Q: The target is translation initiation factor 1A from Thermoprotei.

Target sequence: MGKKRKGEEEARELVLPTEEGQVICVVTEMIGANYVKVLCMDGRERKARIPGRMRRRVWINPKDVVLLGIWEFDNSKGDVLYKYSREERKKLIEMGYLDPSLLEFEGVT

Starting minibinder: SNAELNKPMTPDEFYAAIRELKALVERRGSERALRILDRMEREHNRGEPVTFRQFYIVYRAVMFILGLL

Predicted complex (target, then binder):
């Protein structure tokens, strides 16, 4: 009988870009049910796929902040790996992982 | 104007600008900022043009990471 210890679910770590092909992005546009357009911290606009597992669990909207996995052979595309909450976005800014001005560029409305 | 910002940088403009920004980042020791610049340069070397707008966004992101904004 595997009981979780008190408080372990509340001590989740902030998801960070830890690999070469990971980047934090802002959603700029919905492209149908399975895709979004994003503007990323490397200045690149991309088309990103929302995986079916994630699509069934989360709503993704313009101005949301996401972690993207860039496609190995196509730098113009990626997969949405994680959607940040409002509180997590604040932490990303405080820790220097998200430039808040990214939310102010054209295409982010 | 926005049209001017969406034009690609020439190779000379790009390499001059990115060299200076990478030197700053290397002096400050930021691995995160360096990874962003290395990817941009690698993709440029593979033939992906970099517009003035794209470079400006990266410049601001890097300066923010370094705590200089």
């Amino acid at each position: 009988m595997g009981k979780k210890r008190k408080g372990e679910e509340e001590a989740r770590e902030l998801v960070l870009p830890t690999e070469e092909g990971q980047v934090i992005c802002v959603v700029t546009e919905m492209i149908g049910a399975n895709y979004v357009k994003v503007l990323c911290m490397d200045g690149r606009e991309r088309k990103a796929r929302i995986p079916g597992r994630m699509r069934r669990r989360v709503w993704i909207n313009p101005k949301d902040v996401v972690l993207l996995g860039i496609w190995e052979f196509d730098n113009s595309k990626g997969d949405v790996l994680y959607k940040y909450s409002r509180e997590e976005r604040k932490k990303l800014i405080e820790m220097g992982y998200l430039d808040p001005s990214l939310l102010e560029f054209e295409g982010v409305t | 104007s926005n049209a001017e910002l969406n034009k690609p940088m020439t190779p000379d403009e790009f390499y001059a600008a990115i060299r200076e920004l990478k030197a700053l980042v290397e002096r400050r020791g930021s691995e995160r900022a360096l990874r962003i610049l290395d990817r941009m340069e690698r993709e440029h070397n593979r033939g992906e043009p970099v517009t003035f707008r794209q470079f400006y966004i990266v410049y601001r992101a890097v300066m923010f990471i370094l705590g200089l904004l």

All structures and effects on binding here are computed predictions, not measurements.

Does E26R leave the target bound more firmly than the starting design does?

A: Yes, more firmly, by prediction. Neither Glu26 nor Arg26, on the binder's second helix, keeps a steady contact with the target. Elsewhere, binder Arg39 gains a salt bridge to target Glu20, and binder Gln54 settles against target Arg44, so the effect may be indirect. This variant becomes the reference, the best design so far, on which the next trial builds.

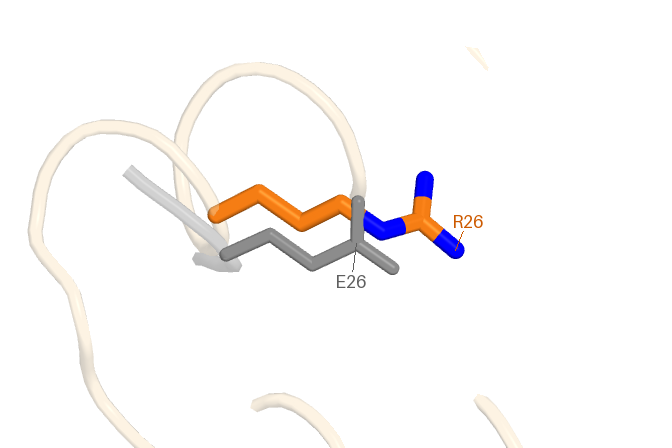
E26R is shown with the old side chain gray and the new one orange; target residues, otherwise blue, are too distant to draw. The close-ups each come from a single predicted structure, whose polar contacts are dashed; the text follows the consensus of the predictions, so the two can differ.

Q: Does the E48Q/F64Y variant bind less or more avidly than the reference?

A: Far less avidly in the prediction, so both replacements are dropped. In a binder loop, Gln48 hydrogen-bonds to target Arg44 and Asn75 but lacks the salt bridge that Glu48 makes with that arginine. On the fourth helix, Tyr64 adds a hydrogen bond to the backbone of target Ile93 and loses touch with Gly96. Either the missing charge or a hydroxyl in a largely nonpolar patch could be responsible.

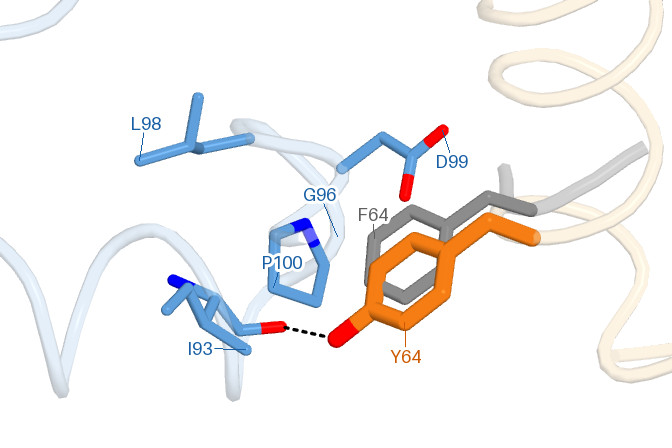
F64Y is shown with target Ile93, Gly96, Leu98, Asp99 and Pro100.

Q: Does I36Y strengthen binding?

A: Yes, it strengthens predicted binding and joins the reference. On the binder's third helix, Ile36 rests against target Asp42, whereas Tyr36 also reaches Met41. The broad ring plausibly covers more nonpolar surface. Nearby, binder Arg39 trades its links to target Glu20 and Asn75 for a salt bridge with Asp42.

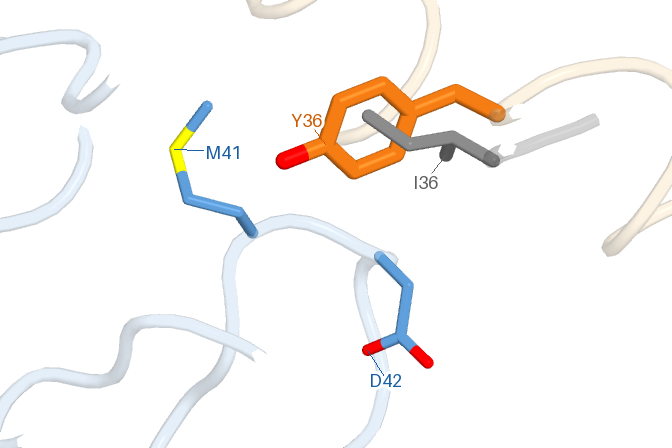
I36Y is shown with target Met41 and Asp42.

Q: Is the E43H variant a stronger binder?

A: No, it is predicted to be weaker, and the reference stands. Glu43, on the third helix, sits near the like charge of target Asp42, but forms a salt bridge with Arg44 and a hydrogen bond with Asn75. His43 only leans on that asparagine, and binder Glu48 and Gln54 lose hydrogen bonds too. The ring may unsettle this polar network.

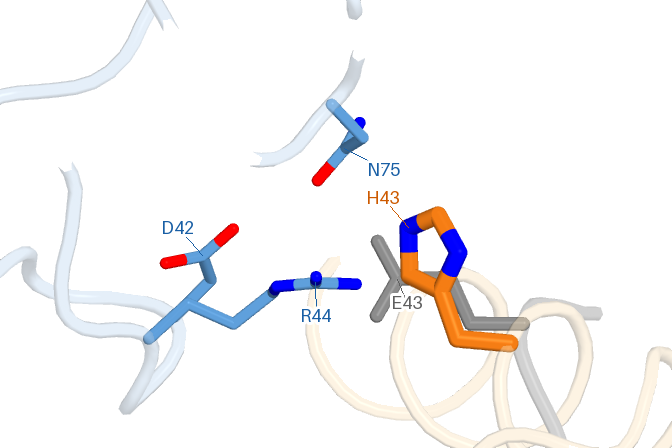
E43H is shown with target Asp42, Arg44 and Asn75.

Q: Is the target held more firmly with D38N?

A: No, about as firmly, as modelled. Neither Asp38 nor Asn38 on the third helix steadily touches the target, which may be why the charge matters little. The reference keeps Asp38.

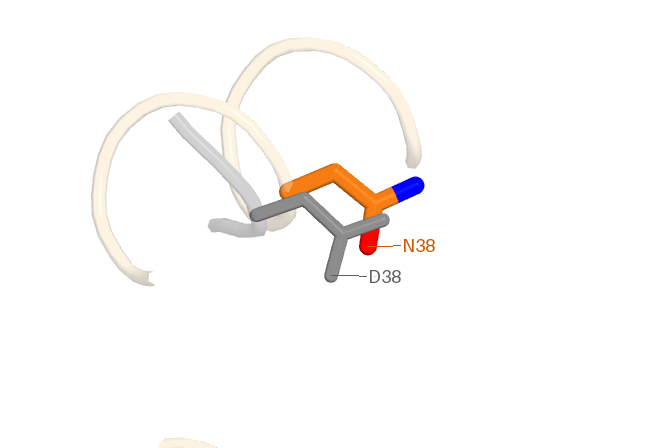
D38N is shown with no target residue close enough to draw.

Q: Does R35K make binding less or more avid?

A: About equally avid, by prediction, so Arg35 stays. This third-helix arginine has no lasting partner, and lysine merely grazes target Glu20.

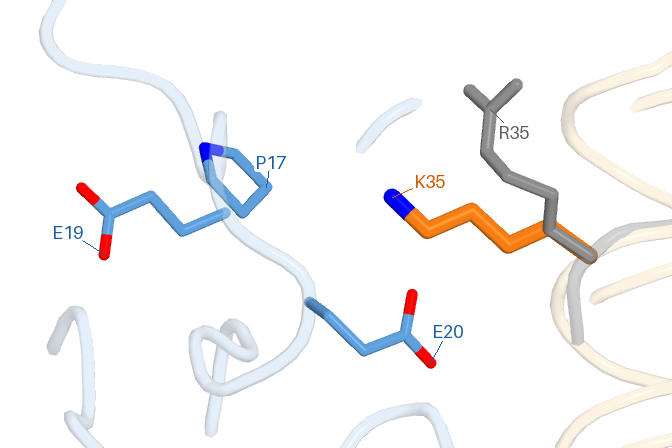
R35K is shown with target Pro17, Glu19 and Glu20.

Q: Does Q54N/A61S strengthen binding?

A: Yes, computed binding strengthens, and both fourth-helix replacements enter the reference. Gln54 hydrogen-bonds to the backbone of target Asp42 and lies against Gly43 and Arg44; the shorter Asn54 bonds to the Gly43 backbone instead. Ser61 keeps alanine's contact with target Met41 and adds a hydrogen bond to its backbone. Binder Tyr36 also reaches target Val23, while binder Arg35 and Arg39 engage target Glu20. Small polar side chains seem to suit this loop's backbone, though neither replacement can be credited alone.

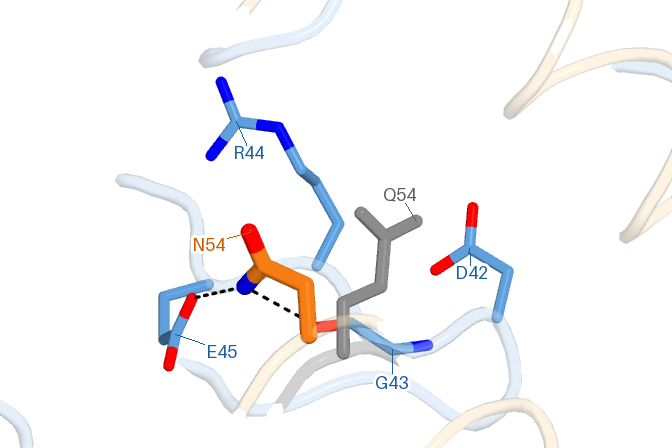
Q54N is shown with target Asp42, Gly43, Arg44 and Glu45.

Q: Is the R32Q variant a stronger binder?

A: No, it is expected to bind about as well, and is not kept. On the third helix, Gln32 preserves arginine's contact with target Tyr97 but loses the hydrogen bond to the Gly96 backbone, which therefore seems dispensable.

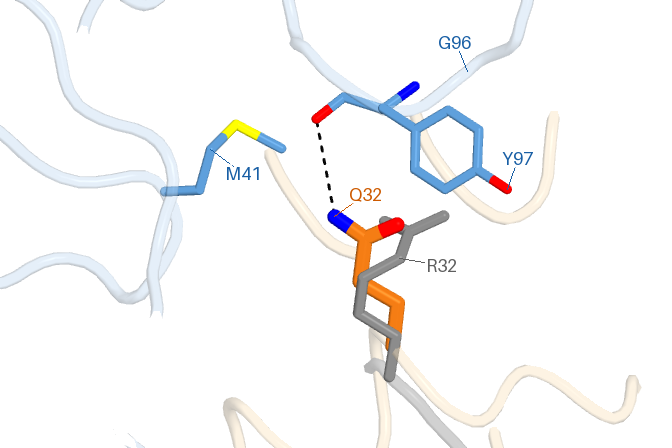
R32Q is shown with target Met41, Gly96 and Tyr97.

Q: Does F64L give a firmer hold on the target?

A: No, the predicted hold is far less firm, so Phe64 stays. Its ring spans target Ile93, Gly96, Leu98, Asp99 and Pro100, while leucine misses Ile93 and Pro100. Some contacts shift elsewhere too. Being hydrophobic is apparently not enough here without the reach of a flat ring.

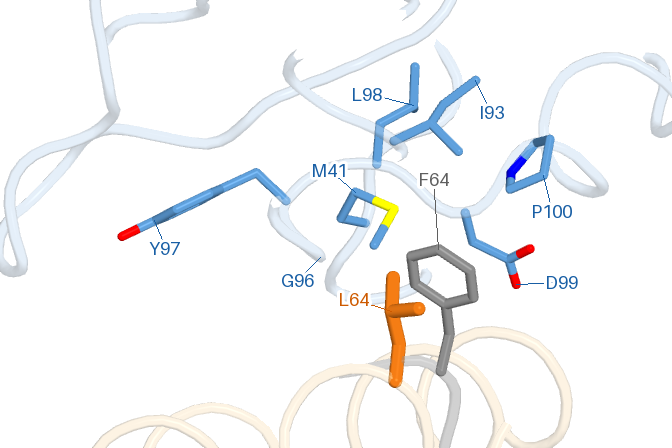
F64L is shown with target residues including Ile93, Gly96, Leu98, Asp99 and Pro100.

Q: Does the R42H/N54L variant bind less or more avidly?

A: Far less avidly, by prediction, and the reference is unchanged. In the reference, third-helix Arg42 forms a salt bridge with target Glu20, and binder Asn54 bonds to the target backbone at Gly43. The variant cannot be placed reliably on the target, so there are no new contacts to interpret. Leucine's side chain cannot make that hydrogen bond, but this is only a possible cause.

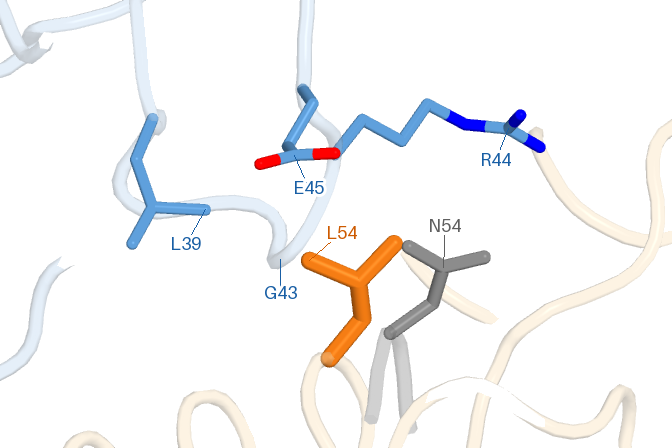
N54L is shown with target Leu39, Gly43, Arg44 and Glu45.

Q: Does R35H strengthen binding?

A: No, modelled binding stays about the same, and Arg35 remains. Both side chains lie against target Glu20. Histidine adds a hydrogen bond to its backbone, while binder Arg39 swaps a bond to target Asn75 for a salt bridge with Asp42, with no clear net gain.

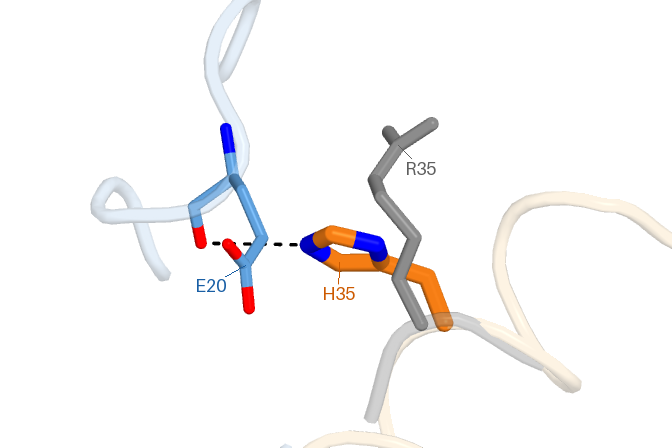
R35H is shown with target Glu20.

Q: Does I57L make a stronger binder?

A: No, it binds about as well in the prediction, so Ile57 is retained. From the fourth helix, either isomer nestles against target Leu39, Gly43 and Phe105, suggesting that this nonpolar patch tolerates different branching.

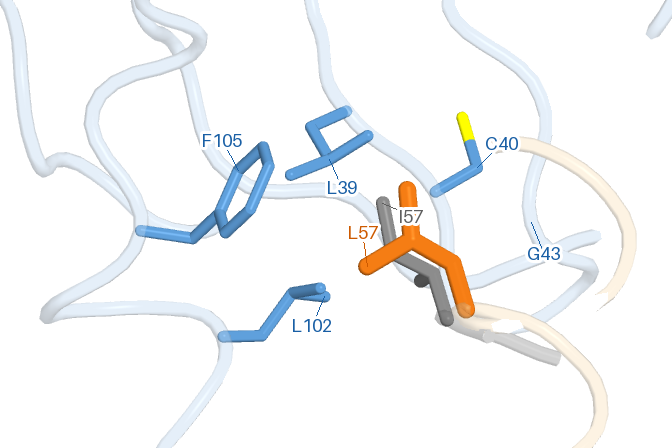
I57L is shown with target Leu39, Cys40, Gly43, Leu102 and Phe105.

Q: Does E43A leave the target bound more firmly?

A: No, just about as firmly, as computed, and it is not adopted. In the current reference, binder Glu43 only rests against target Asn75, which alanine still brushes. The earlier histidine result may thus reflect an awkward ring, or the richer contacts of Glu43 in that earlier design, more than a general need for an acid.

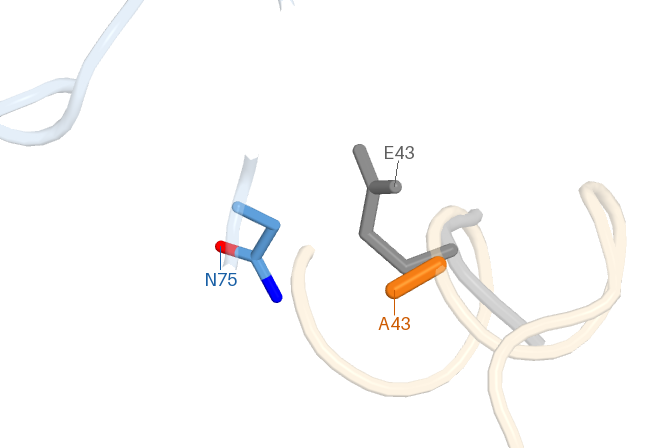
E43A is shown with target Asn75.

Q: Is binding less or more avid with R35E/F64L?

A: Far less avid, by prediction, so neither is kept. Binder Glu35 loses arginine's contact with target Glu20, perhaps through charge repulsion, and binder Leu64 again misses target Ile93 and Pro100. F64L alone brings a large predicted loss, so R35E need not be to blame.

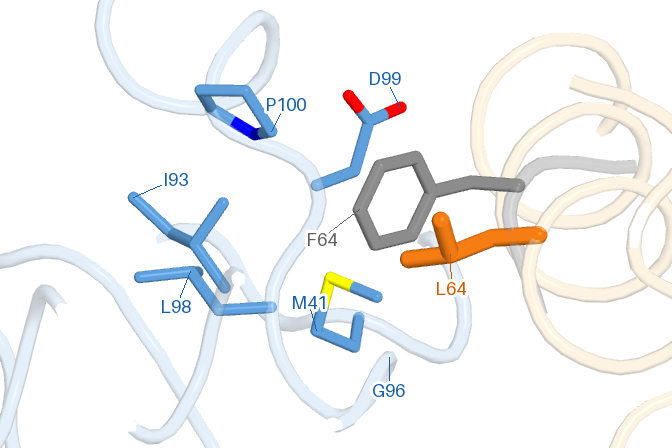
F64L is shown with target Met41, Ile93, Gly96, Leu98, Asp99 and Pro100.

Q: Does R42G/L69H strengthen binding?

A: No, predicted binding stays about level, and the reference stands. Binder Gly42 gives up the salt bridge to target Glu20, and His69, at the binder's tail, loses leucine's faint contact with target Asp99. That bridge appears expendable, which points suspicion toward N54L in the R42H/N54L trial without proving it.

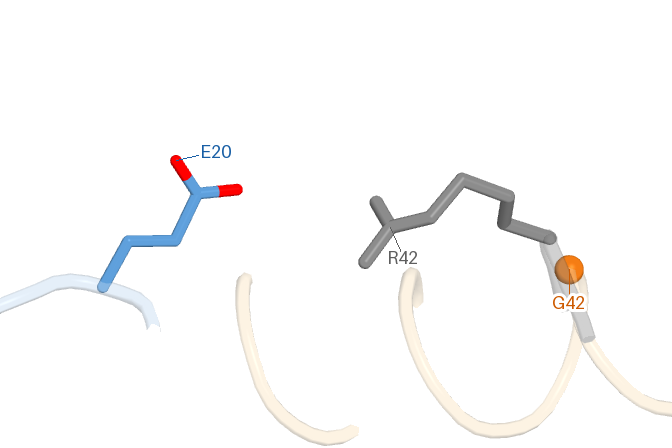
R42G is shown with target Glu20.

Q: Is the R32I variant a stronger binder?

A: No, it is predicted to bind about as well, so Arg32 stays. Isoleucine loses the backbone hydrogen bond to target Gly96, keeps the contact with Tyr97 and adds one with Pro17. As with glutamine, losing the charge seems to cost little.

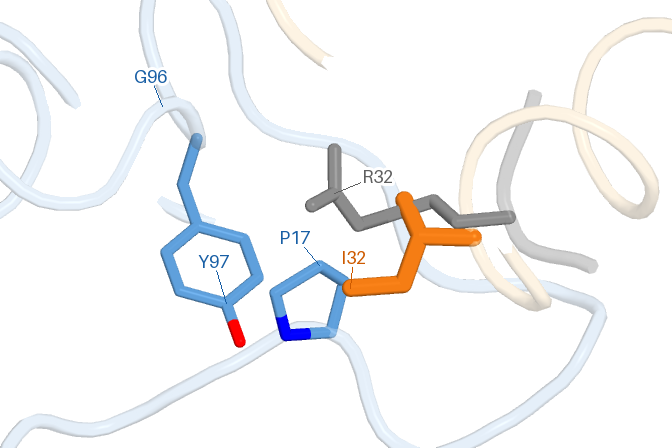
R32I is shown with target Pro17, Gly96 and Tyr97.

Q: Which design is best overall?

A: The one carrying E26R/I36Y/Q54N/A61S. It is predicted to bind far better than the start, and its interface is modelled with confidence.

Final sequence: SNAELNKPMTPDEFYAAIRELKALVRRRGSERALRYLDRMEREHNRGEPVTFRNFYIVYRSVMFILGLL

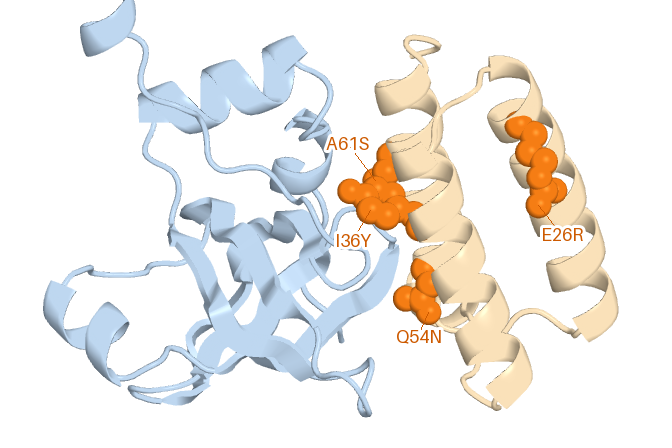
The final complex is shown with the target pale blue, the binder pale orange and the side chains of E26R/I36Y/Q54N/A61S as orange spheres.

Q: What does this target want from a binder?

A: The predictions favor an interface carried by the binder's third and fourth helices. They prefer phenylalanine at binder position 64, spanning target Ile93 and Pro100, and tyrosine at 36, covering target Val23, Met41 and Asp42. The small polar pair Asn54 and Ser61 is favored for the target backbone at Gly43 and Met41, while isoleucine or leucine serves at binder position 57. Binder Arg26 helps too, though no direct contact explains why.

Binder positions 32, 35, 38, 42 and 69 accept some replacements without predicted gain, as does 43 with alanine. The predictions argue against leucine at 64, histidine at 43, and the pairs E48Q/F64Y and R42H/N54L, so the cautious choice also keeps the salt bridge from binder Glu48 to target Arg44 and a hydrogen-bonding side chain at 54.